The binder covered a largely helical surface of the host attachment protein from an unclassified Roseivivax, where hydrophobic side chains lay among glutamines and charged residues, bordered by loops. It was a three-helix minibinder of 69 residues, and its third helix supplied much of the interface. All structures and binding effects here were computed, not measured in a lab.

Target sequence: MPVTFQIIRERGLVYVSCKGHVTMTESQKAFRAYLAHPDFREGQAHLIDTADALSYGEDVGSSAQFELQARLAEAMPKGPEDLVLAYYAPTQIGQKMARAALQAWQGIPFARVLVGETEAQILDMLGFPERRFADLTDLPERADARDTR

Starting binder: SAAEKFKSIIREFLEASENSDGEDSFSEEQKELLRDALELLDDLDDEDSFSKIALIYSIINKILFSVNQ

Each mutant was made by swapping binder residues in the incumbent, the best design up to that point.

## Mutant 1: I59→H/N68→D

From what the model said, I59→H/N68→D likely enhanced binding. In helix 3, H59 kept isoleucine's packing against target Q28 and F31 and added a hydrogen bond to Q28. In the tail, D68 lost asparagine's hydrogen bond to the target V22 backbone. Histidine looked the likelier contributor, but neither swap was tested alone. Both were carried forward.

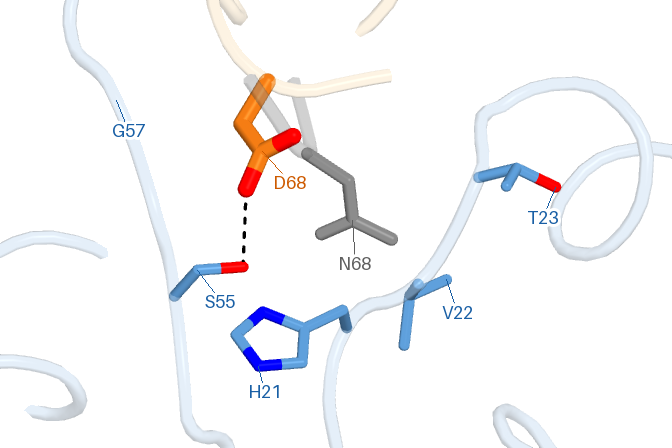
N68→D near target V22, T23 and G57, with the old side chain gray, the new one orange and target residues blue. Throughout, dashed lines are the polar contacts of just the one model drawn; the text goes by what most predictions agree on, which may be fewer bonds.

## Mutant 2: F65→M

Predicted binding with F65→M worsened. At the end of helix 3, phenylalanine had rested against target G61, Q65, F66 and Q69. Methionine lay against target Y56 instead, and the backbone hydrogen bond moved from target D59 to E58. A flexible chain was apparently a poor substitute for the ring.

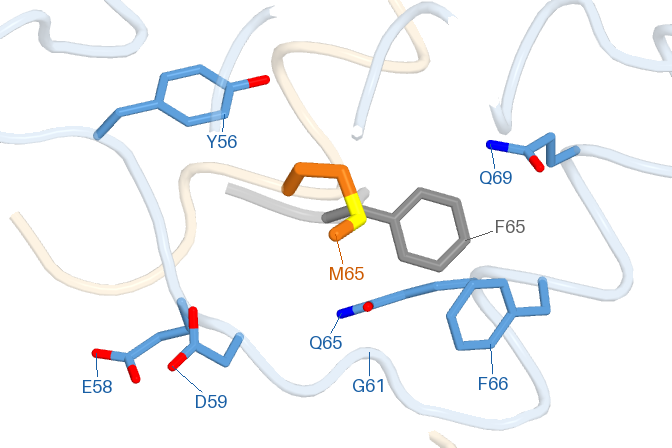
F65→M among target Y56, Q65, F66 and Q69.

## Mutant 3: F6→I/F13→Y

Computed against the incumbent, F6→I/F13→Y was negative for binding. In helix 1, F6 had spanned target L72, A75 and M76, whereas isoleucine reached only L72. Y13 gained a hydrogen bond to target E67 but lost the packing against target R71. Either loss could have mattered.

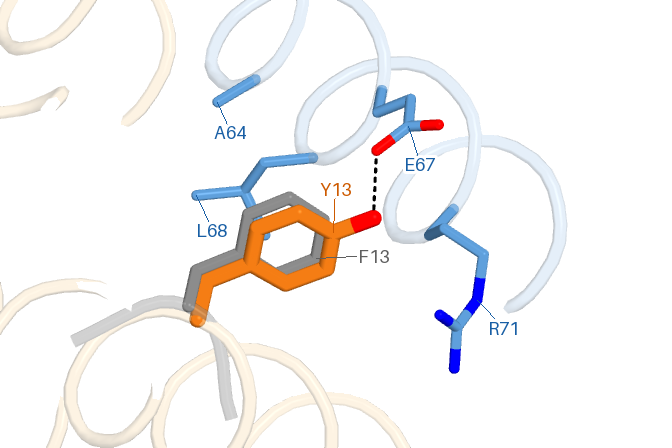
F13→Y beside target E67, L68 and R71.

## Mutant 4: D24→N

According to the model, D24→N likely had no effect on binding. This loop aspartate had no stable partner, and asparagine found a hydrogen bond to target S63. Perhaps that merely replaced a bond to water. The incumbent stayed.

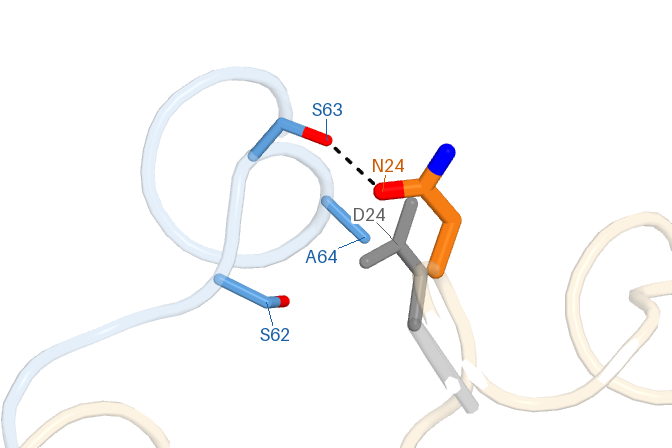
D24→N near target S62, S63 and A64.

## Mutant 5: A2→V/I10→K

Predicted binding with A2→V/I10→K worsened sharply. A2 had sat against target P77, which valine only grazed. I10 had brushed target L72 and L68, while lysine made no lasting contact, and binder F13 came away from target E67 and R71. A charge at position 10 may have disturbed the packing of helix 1, though the swaps were not separated.

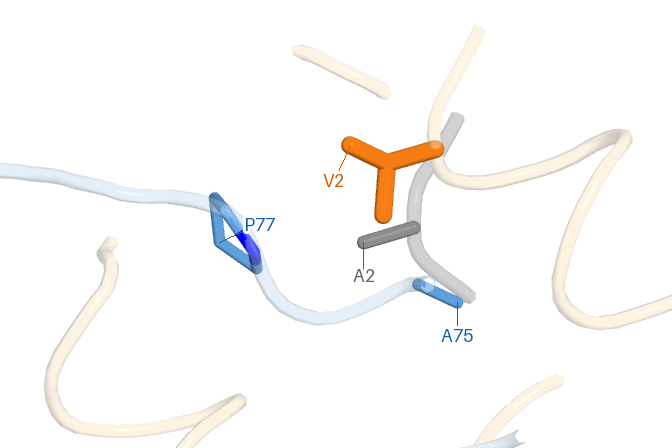
A2→V beside target A75 and P77.

## Mutant 6: S51→Y/S66→M

The computed outcome for S51→Y/S66→M was flat against the incumbent. S51 had hydrogen-bonded to target E42 and G43. Tyrosine bonded instead to target Y34, H46 and the Q44 backbone, while M66 settled against target V22 and Y56. Binder K52 lost its hold on target L35, so gains and losses may have cancelled. Neither swap was kept.

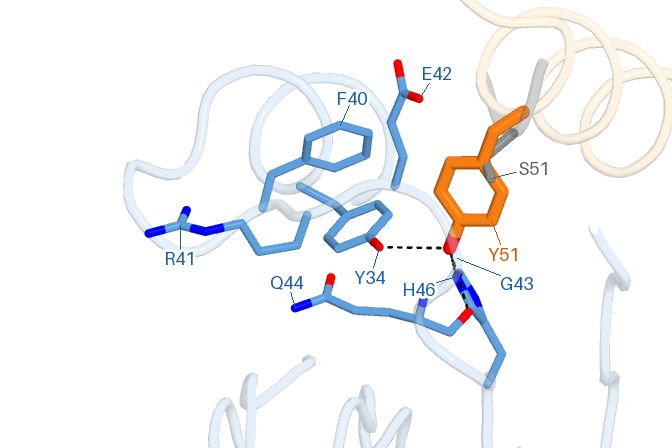
S51→Y among target Y34, E42, Q44 and H46.

## Mutant 7: F6→L/Q69→S

Going by the model, F6→L/Q69→S likely diminished binding a great deal. Leucine still reached target L72, A75 and M76, and the binder's last residue had no stable contact before or after. Elsewhere, binder Y57 left target Q69, and binder F65 lost its backbone bond to target D59. The contacts at the swapped positions did not explain so large a drop.

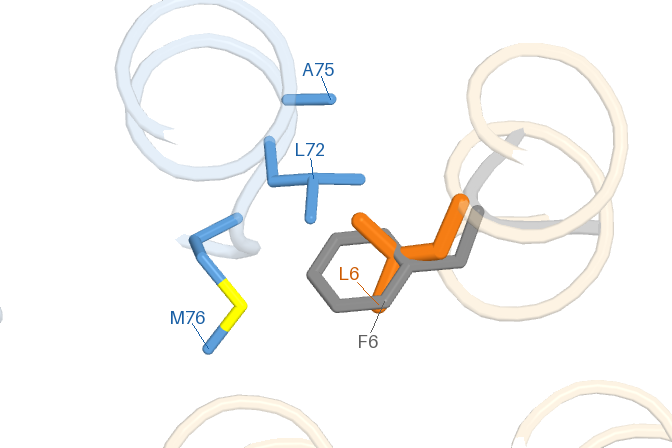
F6→L beside target L72, A75 and M76.

## Mutant 8: D24→R

Modelled binding with D24→R worsened. Arginine gave this previously unengaged position a salt bridge to target E67, but binder F26 lost target L68 and binder A54 lost target W105. The new charge pair plausibly did not repay the lost hydrophobic packing.

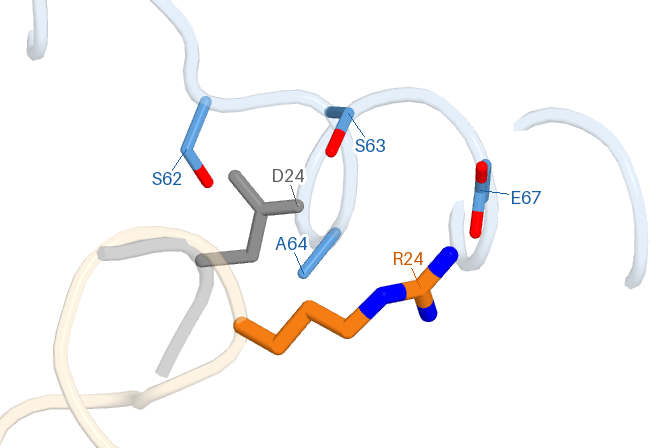
D24→R near target S62, S63 and E67.

## Mutant 9: F65→Y

Computed against the incumbent, F65→Y came out negative for binding. Tyrosine stayed on target F66 and hydrogen-bonded to target Q69, but gave up phenylalanine's packing with target G61, Q65 and Q69. Binder H59 also lost its bond to target Q28. As with methionine, the site seemed to prefer a plain phenyl ring.

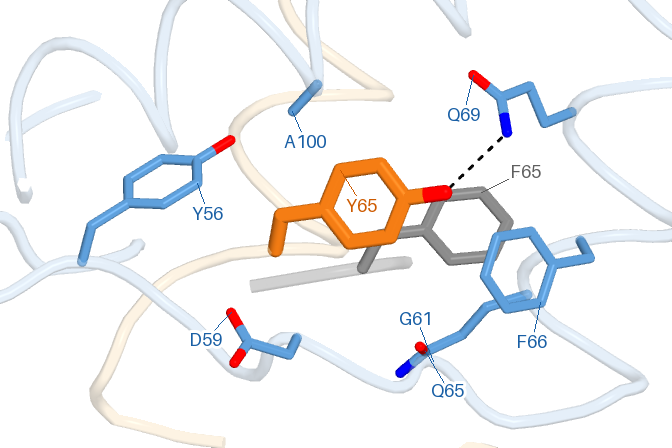
F65→Y among target G61, Q65, F66 and Q69.

## Mutant 10: D36→G

From what the model said, D36→G likely enhanced binding. Both residues only skimmed target Q28 and R32 from helix 2, so direct contacts offered no explanation. Binder L33 gained a backbone hydrogen bond to target Q28, and binder F50 and V67 picked up target K78 and M24, respectively. Removing the side chain may have let the binder settle differently. This mutant became the incumbent.

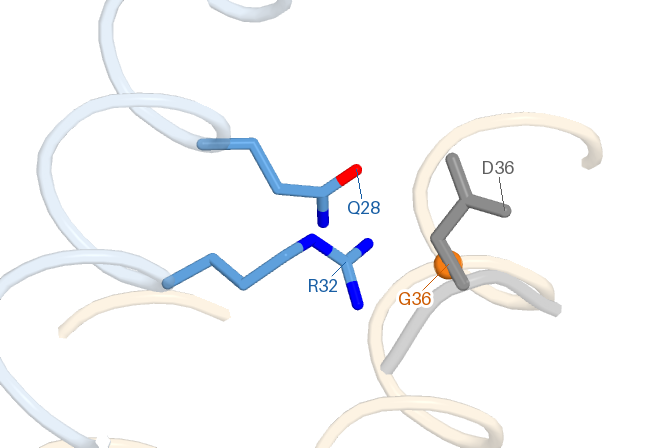
D36→G beside target Q28 and R32.

## Mutant 11: L33→F/K52→L

Predicted binding with L33→F/K52→L fell steeply. In helix 2, F33 kept the packing against target Q28 but lost target M24 and the backbone bond. In helix 3, L52 retained target F40 but lost lysine's packing and hydrogen bond with target L35. Neighbouring binder S51 also lost its bonds to target E42.

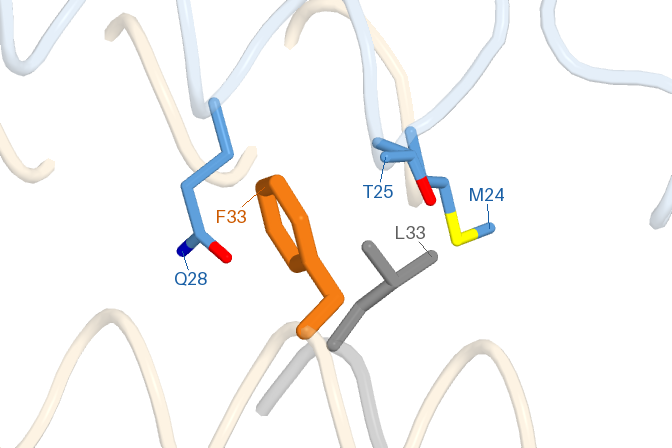
L33→F near target M24, T25 and Q28.

## Mutant 12: L64→I/F65→Y

Set against the incumbent, L64→I/F65→Y was computed to be strongly negative for binding. I64 kept target Q65 and L68 and added target Q69, but Y65 lost target G61, Q65 and the backbone bond to D59. Binder N61 lost its hydrogen bond to target Q69. Isoleucine, less comfortable in helices than leucine, may have compounded tyrosine's cost, although F65→Y alone was tested on an earlier incumbent.

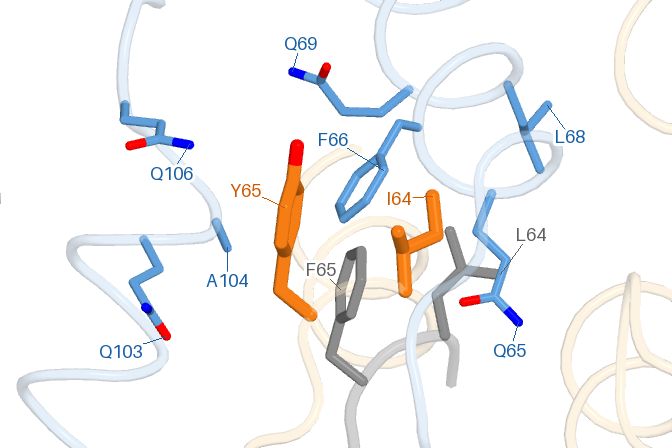
L64→I/F65→Y among target Q65, F66, L68 and Q69.

## Mutant 13: L33→F

By the model's account, L33→F alone likely diminished binding. Phenylalanine preserved leucine's contacts with target M24 and Q28, yet binder S51 lost its hydrogen bonds to target E42 and G43. The extra bulk may have shifted the binder. The drop was smaller than in mutant 11, suggesting that K52→L had added to the damage there.

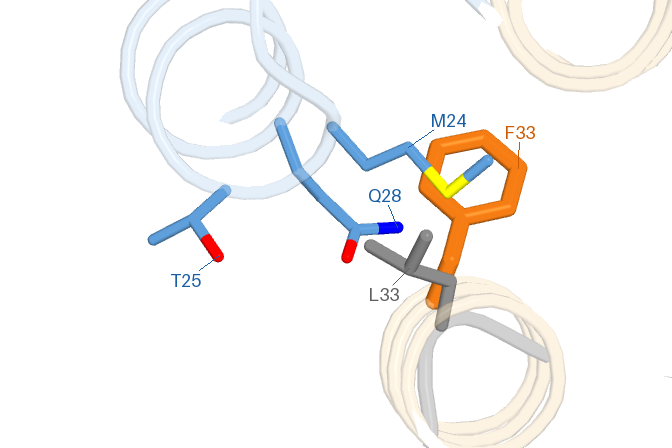
L33→F beside target M24, T25 and Q28.

## Mutant 14: F26→L/I53→M

Expected binding with F26→L/I53→M worsened. Loop residue F26 had covered target Q65 and L68, whereas leucine scarcely reached Q65. M53 kept target P77 and added target M76, while binder F13 slid from target E67 and R71 to A64 and Q65. Losing the ring was a plausible cause, but it was not tested alone.

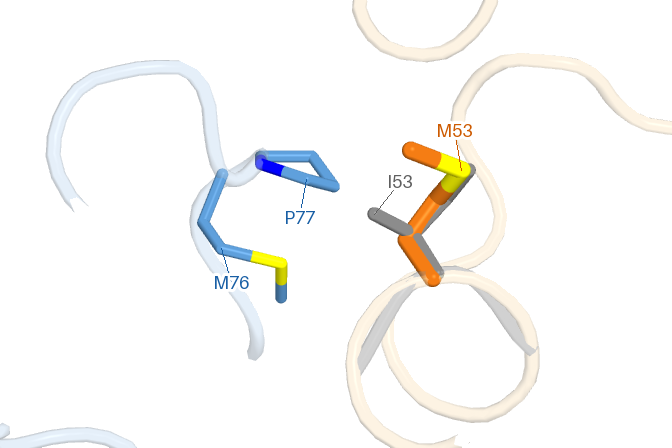
I53→M beside target M76 and P77.

## Mutant 15: L33→F/Q69→N

The computed outcome for L33→F/Q69→N was negative against the incumbent. F33 kept leucine's contacts, but binder S51 again lost its backbone bond to target E42. The binder's terminal Q69, which in this incumbent hydrogen-bonded to target Q65, became an asparagine that only brushed target S55. L33→F alone could have accounted for the result.

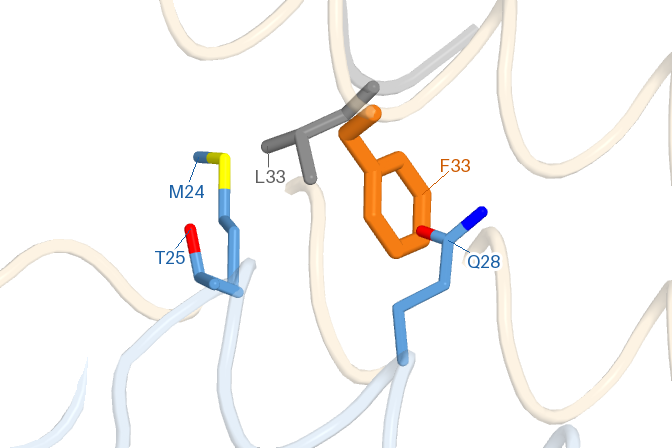
L33→F with target M24, T25 and Q28.

## Mutant 16: S51→Y/S58→H

From what the model said, S51→Y/S58→H likely left binding unchanged. Y51 again traded serine's hydrogen bonds for ones to target Y34, Q44 and H46. S58 had touched only target W105, while histidine bonded to target Y87 and W105 and leaned on target L85 and A101. Binder K52's bond and I56's packing with target L35 were lost, perhaps offsetting the gains. Neither swap was kept.

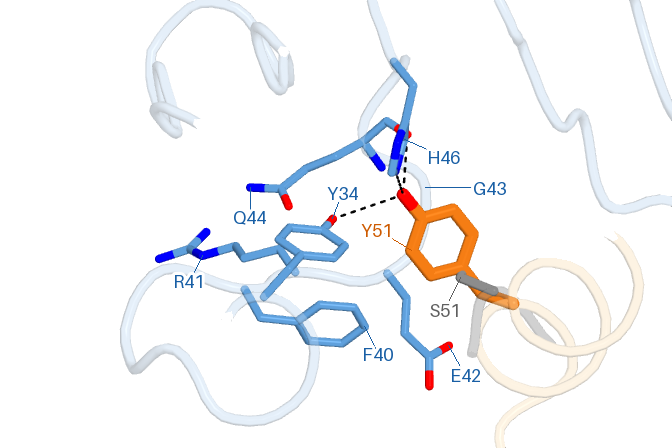
S51→Y with target Y34, F40, Q44 and H46.

## What the predictions favored

The best design overall carried I59→H/N68→D/D36→G. It was predicted to bind better than the start, with a confidently modelled interface.

Final binder: SAAEKFKSIIREFLEASENSDGEDSFSEEQKELLRGALELLDDLDDEDSFSKIALIYSHINKILFSVDQ

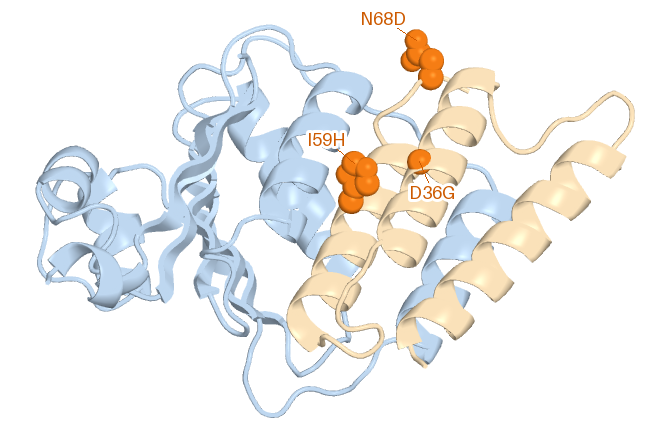
The final complex, with the target pale blue, the binder pale orange and the side chains that differ from the start as orange spheres.

The predictions favored phenylalanines at binder positions 6, 13, 26 and 65, along the target stretch from Q65 to M76, with the clearest evidence at 65. Binder Y57 reached from that stretch to target W105, and binder F50 covered target P77 and F110, though neither was varied.

Across the rest of the site, they favored leucine at binder 33 against target M24 and Q28, glycine over aspartate at 36, and a lysine at 52 that could both pack and hydrogen-bond at target L35. Histidine at 59 played a similar double role at target Q28, but was tested only alongside D68. Binder 51 accepted serine or, in paired swaps, tyrosine, both of which formed hydrogen bonds.

The predictions argued against extra bulk at binder 33, arginine at 24, replacing the interface phenylalanines that were tested, and the A2→V/I10→K pair. An added hydrogen bond or salt bridge was no guarantee of better predicted binding, particularly when existing packing was lost along the way.